Scientist: What surface of the target does this nanobody cover?

Colleague: It covers a patch of helices and loops on the carrier domain of 3-methylorcinaldehyde synthase TropA from Talaromyces stipitatus, where hydrophobic side chains lie among acidic ones. Every structure here is predicted, and every binding outcome is inferred from those structures, never measured.

Scientist: The target sequence is: NPKLDVLPKLITILADLVGLEPEEITINSELADIGVDSLMAMEVVTEIERVFSCSVPLDDVADVTTMSQLVRVVESIV

The starting nanobody is: QVQLVESGGGLVQPGGSLRLSCAASGFTVSDYLMIWVRQAPGKGPEWIAYIYGSRIIIRDDSTKGRFTISRDNAKNTLYLQMTSLKPEDTALYYCARLGEYGLGKEYRGPGTQVTVSS

The two are predicted to dock like this:
């Protein structure tokens, strides 16, 4: 089930991009607190599109501030 | 007062080229993450390319090397060079300045219409 893999893959993507260990990122993490500014957010979206072979609508992610919200958006696409 | 004004759109035949401009006032474009977005009738907005400092990213799936983003700091202007245009490129094109956090467009222009039709 591709939806079951979303959280682990997102944690891997985020940890690599922001330079954290995966254990430092949880479903409740605030994206700004772990270092995701607008530039990093665009990089995250780009990597999500690559890893999940999908297209992420900007409107769907415009209000995302937490990992749980990001997971829900990606689950709705895959 | 922050303003973004796009120009250069129009009607073009398939295979044609256009250069869109985004003239900015009230801020220095090189200090911000600037993005080109398009919105076709009946569809949501689709990001095309962004530039911040020397970093340029172009969305390969939808443009496949046909579009280039650039910036002229002396003119405080952002450009989108489009070549090999196709009917599916028909859309309202606008530039936007992103804020420090999130993907919300802090400021955007009214857009310039690109219509690709034989």
């Amino acid at each position: 089930n591709p939806k079951l893999d979303v959280l682990p893959k997102l944690i891997t993507i985020l940890a690599d991009l922001v330079g954290l260990e995966p254990e430092e990122i949880t479903i409740n993490s605030e994206l700004a607190d772990i270092g995701v500014d607008s530039l990093m957010a665009m990089e995250v979206v780009t990597e999500i599109e690559r890893v999940f072979s999908c297209s992420v609508p900007l409107d769907d992610v415009a209000d995302v501030t937490t990992m749980s919200q990001l997971v829900r958006v990606v689950e709705s696409i895959v | 007062q922050v303003q973004l004004v796009e120009s250069g759109g129009g009607l073009v035949q398939p295979g044609g080229s256009l250069r869109l401009s985004c003239a900015a006032s009230g801020f220095t474009v090189s200090d911000y993450l600037m993005i080109w977005v398009r919105q076709a009738p009946g569809k949501g907005p689709e990001w095309i390319a962004y530039i911040y400092g020397s970093r340029i990213i172009i969305r390969d799936d939808s443009t496949k090397g046909r579009f280039t983003i650039s910036r002229d700091n002396a003119k405080n202007t952002l450009y989108l060079q489009m070549t090999s245009l196709k009917p599916e490129d028909t859309a309202l094109y606008y530039c936007a300045r992103l804020g420090e956090y999130g993907l919300g467009k802090e400021y955007r222009g009214p857009g310039t219409q690109v219509t690709v039709s034989s």

Numbering is sequential along each chain, and residues are the binder's unless assigned to the target. What happens with I56G and L103F?

Colleague: I56 in CDR2 has no stable contact, while L103 in CDR3 rests against target A41, M42 and V61. Predicted affinity is essentially unchanged, so the starting design remains the current lead. F103 meets target A41, V45, V61 and V64, but neighbouring CDR3 residues lose backbone hydrogen bonds to target S38. Gains and losses may cancel.

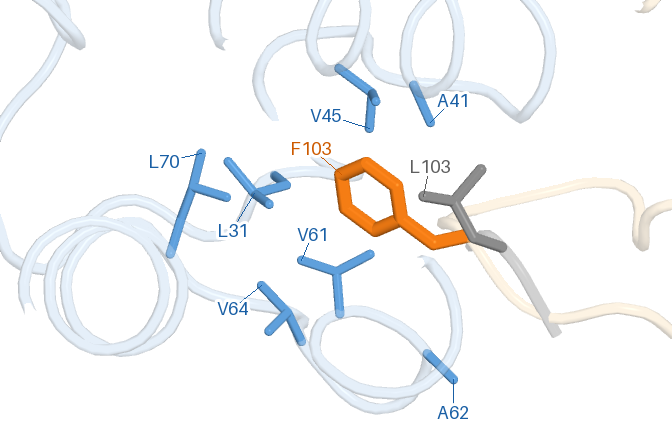
L103F near target A41, V45, V61 and V64, with the old side chain gray, the new one orange and target residues blue. Dashes in these pictures mark polar contacts in a single prediction; the description keeps to bonds found in a majority of the models.

Scientist: What about Y32D with G99Y?

Colleague: Y32 in CDR1 has no lasting partner, and the backbone of G99 in CDR3 hydrogen-bonds to target S38. Predicted affinity is lower. The mutant has no reliable pose, so contacts cannot explain why.

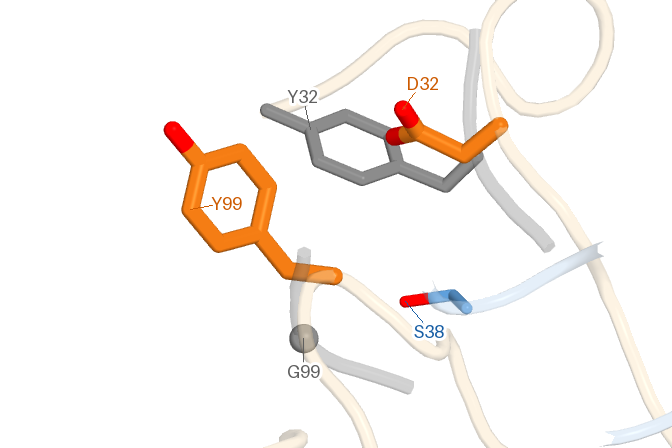
G99Y and Y32D, shown with target S38.

Scientist: And E106L alone?

Colleague: E106 in CDR3 makes no consistent contact. Predicted affinity is higher, and this mutant becomes the current lead. L106 grazes target L58, D59 and A62, while G102 gains a backbone hydrogen bond with target V36. Leucine probably helps by removing a negative charge near target D59 and offering target L58 a nonpolar neighbour.

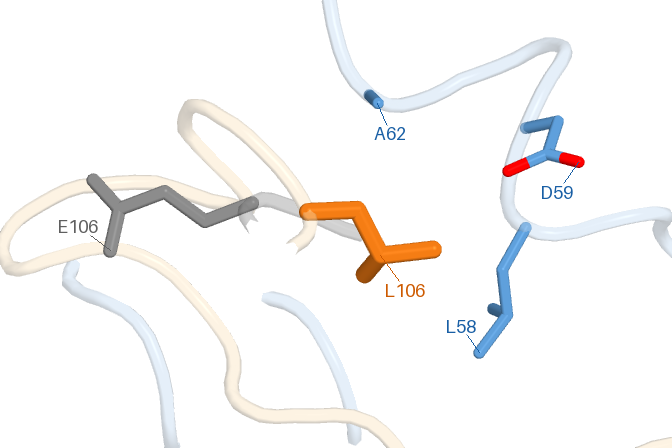
E106L near target L58, D59 and A62, with the old binder laid onto the new pose.

Scientist: What do D31K, Y101E and L103F do to that lead?

Colleague: D31 in CDR1 has no stable contact, Y101 brushes target V36, D37 and S38, and L103 lies against target A41, V61 and A62. Together they give higher predicted affinity, and all are kept. K31 remains unengaged and E101 touches only lightly, but F103 nestles among target L31, A41, V45, V61 and V64. The ring may fill this hydrophobic hollow better, although it is not isolated here and brings no net gain alongside I56G.

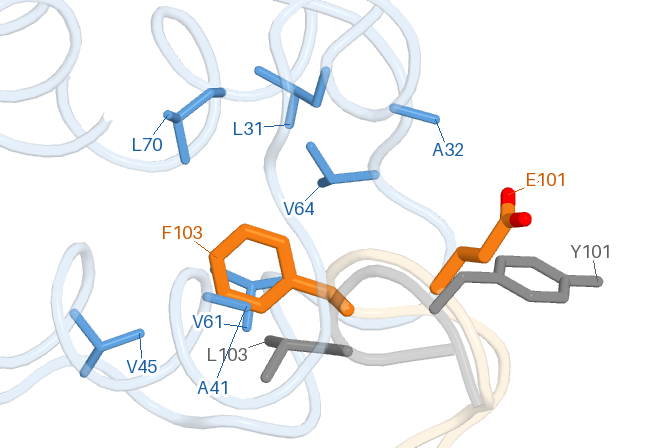
L103F and Y101E near target L31, A32, A41, V45, V61 and V64.

Scientist: How does the mutant with L33G, G99S and E100D fare?

Colleague: L33 in CDR1 covers target S38, L39 and M42. G99 hydrogen-bonds to that serine, which E100 skims. Predicted affinity comes out lower. G33 loses the contacts, and S99 and D100 only graze target S38. Removing leucine's hydrophobic cover is a plausible cause, though the other replacements may contribute.

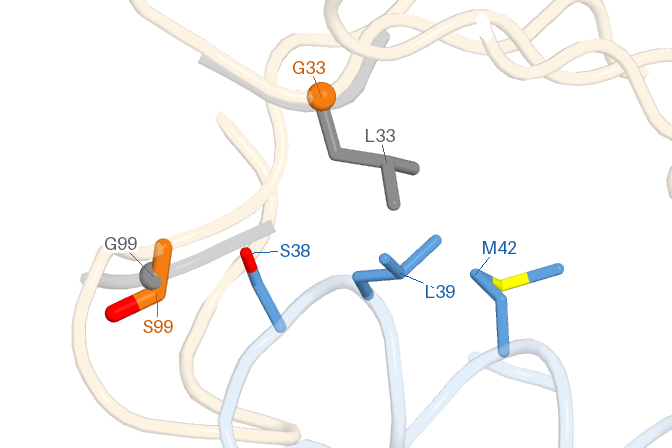
L33G and G99S beside target S38, L39 and M42.

Scientist: What about G104R with L106D?

Colleague: G104 in CDR3 forms a backbone-to-backbone hydrogen bond with target D63, and L106 leans on target L58 and D59. Predicted affinity is much lower, with no dependable pose to inspect. Arginine might crowd the backbone pairing, and aspartate might repel target D59.

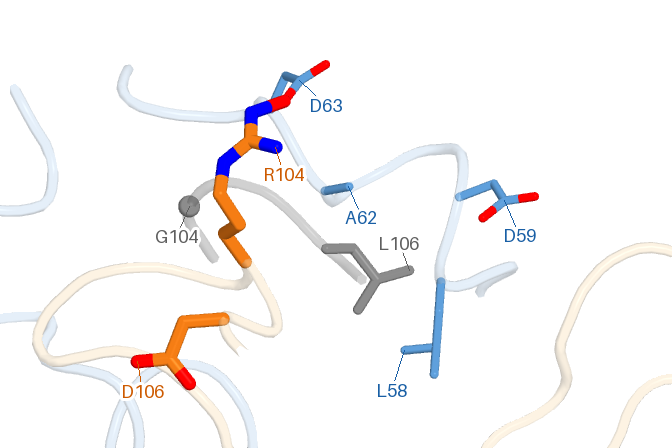
G104R and L106D, shown with target L58, D59, A62 and D63.

Scientist: And G99Y by itself?

Colleague: G99 still hydrogen-bonds through its backbone to target S38. This single replacement gives lower predicted affinity. Y99 merely brushes that serine, without the bond, suggesting that this part of the loop accommodates a bulky residue poorly.

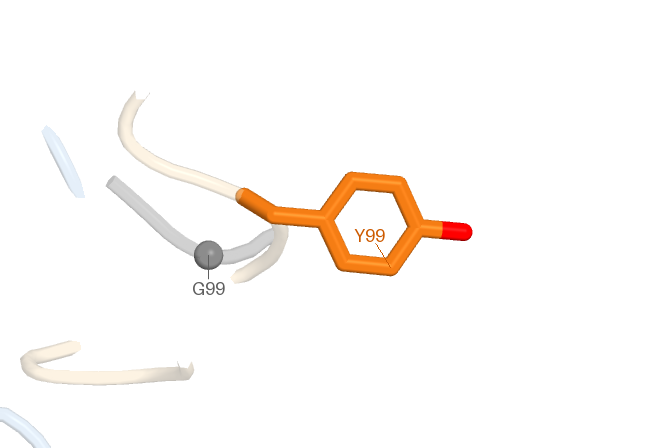
G99Y, with no target residue close enough to be drawn.

Scientist: What comes of E100G and K105N?

Colleague: In CDR3, E100 lightly touches target S38, and K105 does the same with target D63. The pair has lower predicted affinity. G100 gains a backbone hydrogen bond to target S38 as G99 loses its own, N105 grazes target A62, and L106 slips off target D59. A floppier loop or the loss of positive charge near an acidic surface could be responsible.

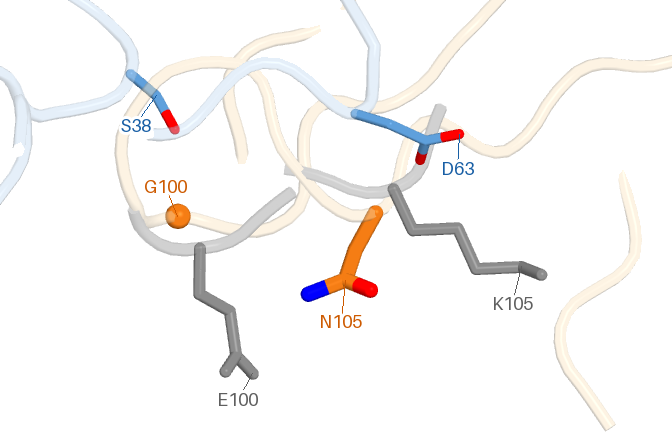
E100G and K105N near target S38 and D63.

Scientist: How about R55Y with E100P?

Colleague: R55 in CDR2 rests on target L39 and forms a salt bridge with target E43, while E100 skims target S38. Predicted affinity is higher, making this the current lead. Y55 keeps the leucine contact without the salt bridge, and P100 still skims the serine. Y52 leaves target L39, and G99 loses its hydrogen bond. The contacts do not explain the gain, though proline may stiffen CDR3 favorably.

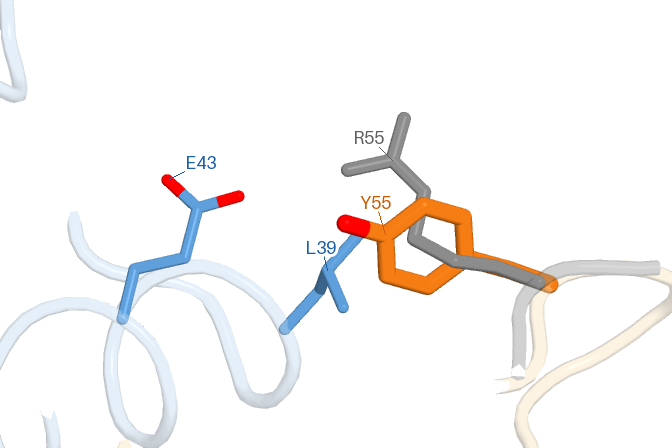
R55Y beside target L39 and E43.

Scientist: What happens with T28E, Y32D and G99Y?

Colleague: T28 and Y32 in CDR1 have no lasting partners, and G99 now just grazes target S38. Against the current lead, predicted affinity is lower. Contacts at those positions hardly change, and some packing is gained elsewhere, so the interface offers no clear reason. The result does agree with G99Y alone.

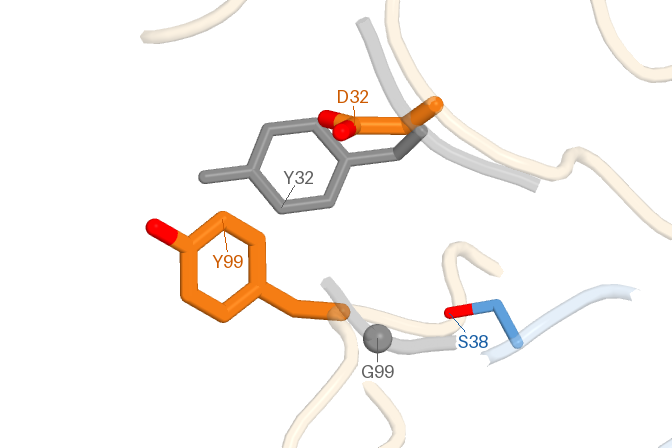
G99Y and Y32D, with target S38 drawn.

Scientist: And Y55V with L98I?

Colleague: Y55 lies against target L39, and L98 in CDR3 against target M42. This mutant has higher predicted affinity, and both replacements carry forward. V55 retains target L39, Y52 regains it, and I98 contacts both target S38 and M42. Compact, branched side chains may fit this helix more snugly, but their contributions cannot be separated.

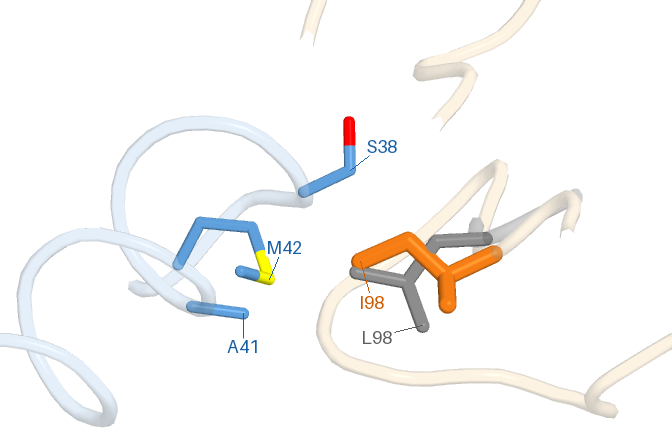
L98I near target S38, A41 and M42.

Scientist: What do P100L and G104N do?

Colleague: P100 brushes target S38, and G104 pairs with the backbone of target D63. Predicted affinity is far lower. L100 grazes target D37 and S38, N104 loses the pairing and only skims target A62, and I98 comes off target M42. Proline restricts the backbone and glycine permits unusual angles, so replacing both probably disturbs the loop's shape.

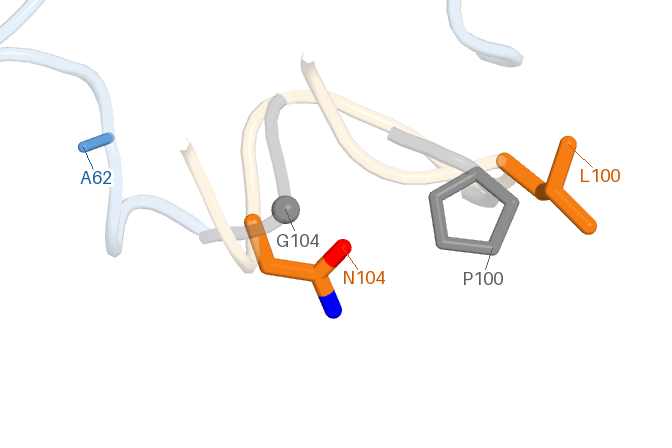
G104N and P100L, shown with target A62.

Scientist: What about restoring the starting residues with P100E and E101Y?

Colleague: P100 has its light contact with target S38, and E101 now has no stable partner. The result is much lower predicted affinity. Yet E100 forms a backbone hydrogen bond with target S38, Y101 brushes target A32, V36 and D37, and F103 reaches target L70. Contacts do not account for this outcome, which may reflect losing proline's constraint.

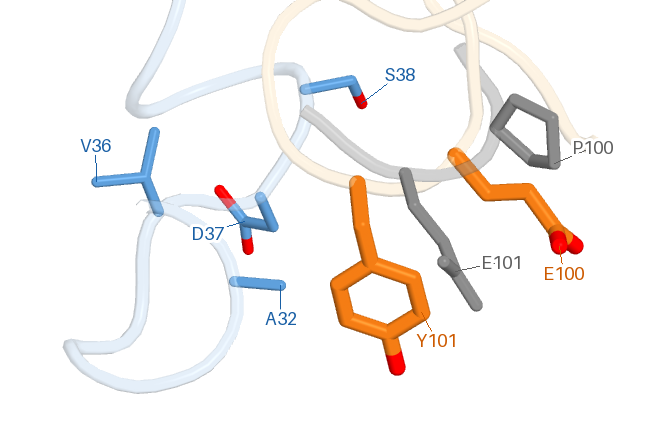
E101Y and P100E near target A32, V36, D37 and S38.

Scientist: How does G99Y with G104F fare?

Colleague: G99 skims target S38, while G104 holds the backbone of target D63. Predicted affinity ends up far lower. F104 presses against target A41, V44, V45, V61, A62 and V64, but the backbone bond disappears and the binder shifts. The new ring may compete for the hollow that F103 uses. Y99, which only grazes target S38, probably adds its own penalty.

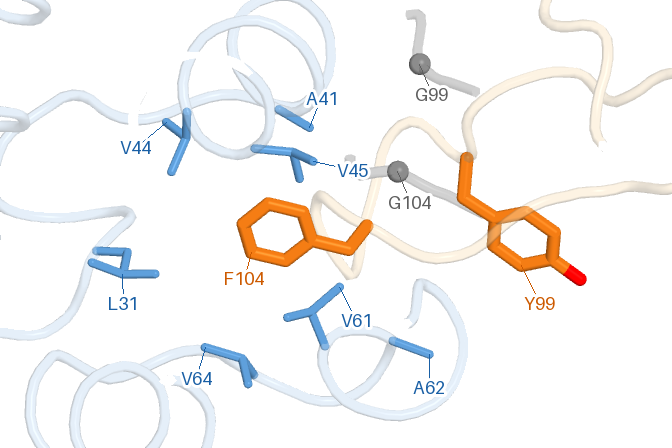
G104F and G99Y with target A41, V44, V45, V61 and V64, the old binder laid onto the new pose.

Scientist: And Y52L with I57R?

Colleague: Both sit in CDR2, where Y52 contacts target L39 and I57 has no consistent partner. Higher predicted affinity makes this mutant the current lead. L52 keeps target L39, and R57 forms a salt bridge with target E43, the former partner of R55. That charge pairing is a likely contributor, though it is not isolated.

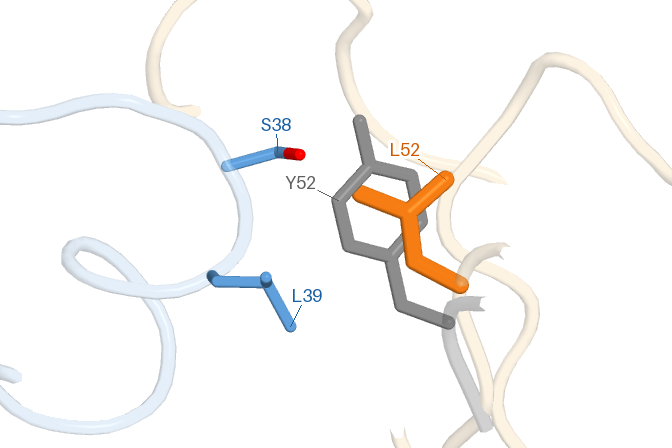
Y52L beside target S38 and L39.

Scientist: What comes of G102D and F103L?

Colleague: G102 in CDR3 skims target V36, D37, S38 and A41, and F103 sits among target A41, V45, V61 and V64. Predicted affinity is sharply lower, and no trustworthy pose emerges. Aspartate could crowd a tight spot or repel target D37, while leucine could underfill the hollow.

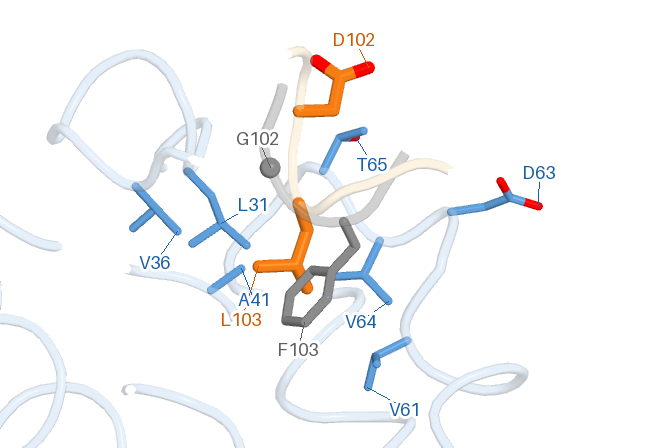
F103L and G102D, shown with target V36, A41, V61 and V64.

Scientist: How about I35V with G102Y?

Colleague: I35 in CDR1 rests on target M42, and G102 lightly touches target V36, D37, S38 and A41. Here predicted affinity is much lower. V35 contacts target L58 instead, and Y102 lies against target A32, V36 and T65. L52 loses target L39, and I98 loses target S38. Tyrosine may wedge the binder away from that helix, and valine may be too short to reach the methionine.

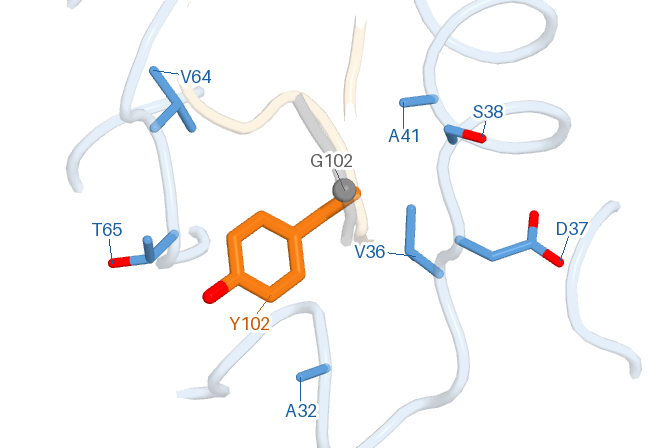
G102Y near target A32, V36, D37, S38 and T65.

Scientist: Which design is best overall?

Colleague: It carries D31K, Y52L, R55V, I57R, L98I, E100P, Y101E, L103F and E106L. Its predicted affinity is much higher than the starting design's, and its interface is modelled with confidence.

Its sequence is: QVQLVESGGGLVQPGGSLRLSCAASGFTVSKYLMIWVRQAPGKGPEWIAYILGSVIRIRDDSTKGRFTISRDNAKNTLYLQMTSLKPEDTALYYCARIGPEGFGKLYRGPGTQVTVSS

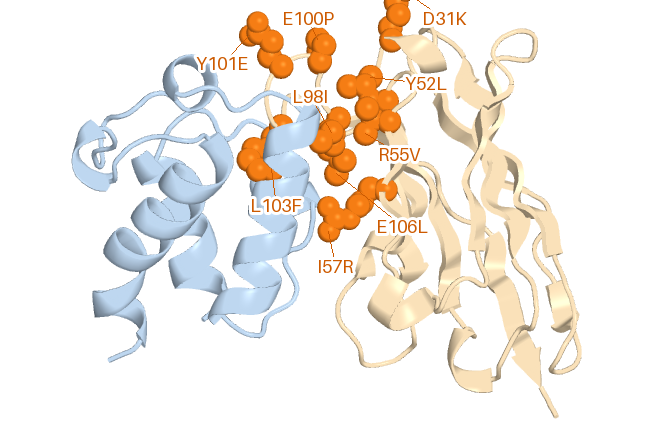
The whole final complex, with the target pale blue, the binder pale orange and side chains that differ from the start as orange spheres.

Scientist: So what does this target want from a binder?

Colleague: The predictions favor hydrophobic cover over target L39 and M42, supplied by L33, I35, W47, Y50, L52, V55 and I98. They also favor an aromatic ring at 103 among target A41, V45, V61 and V64, and leucine at 106 beside target L58. Around that core, positive side chains suit the acidic rim: R57, R59 and R108 pair with target E43, E49 and D59, respectively.

The shape of CDR3 appears to matter too. The favored loop has proline at 100 and glycines at 99, 102 and 104, with G104 bonded to the backbone of target D63. Although most replacements come in combination, the predictions argue against enlarging those glycines, stripping the side chain from 33, or placing acidic residues at 102 or 106. Extra contacts alone do not ensure higher predicted affinity.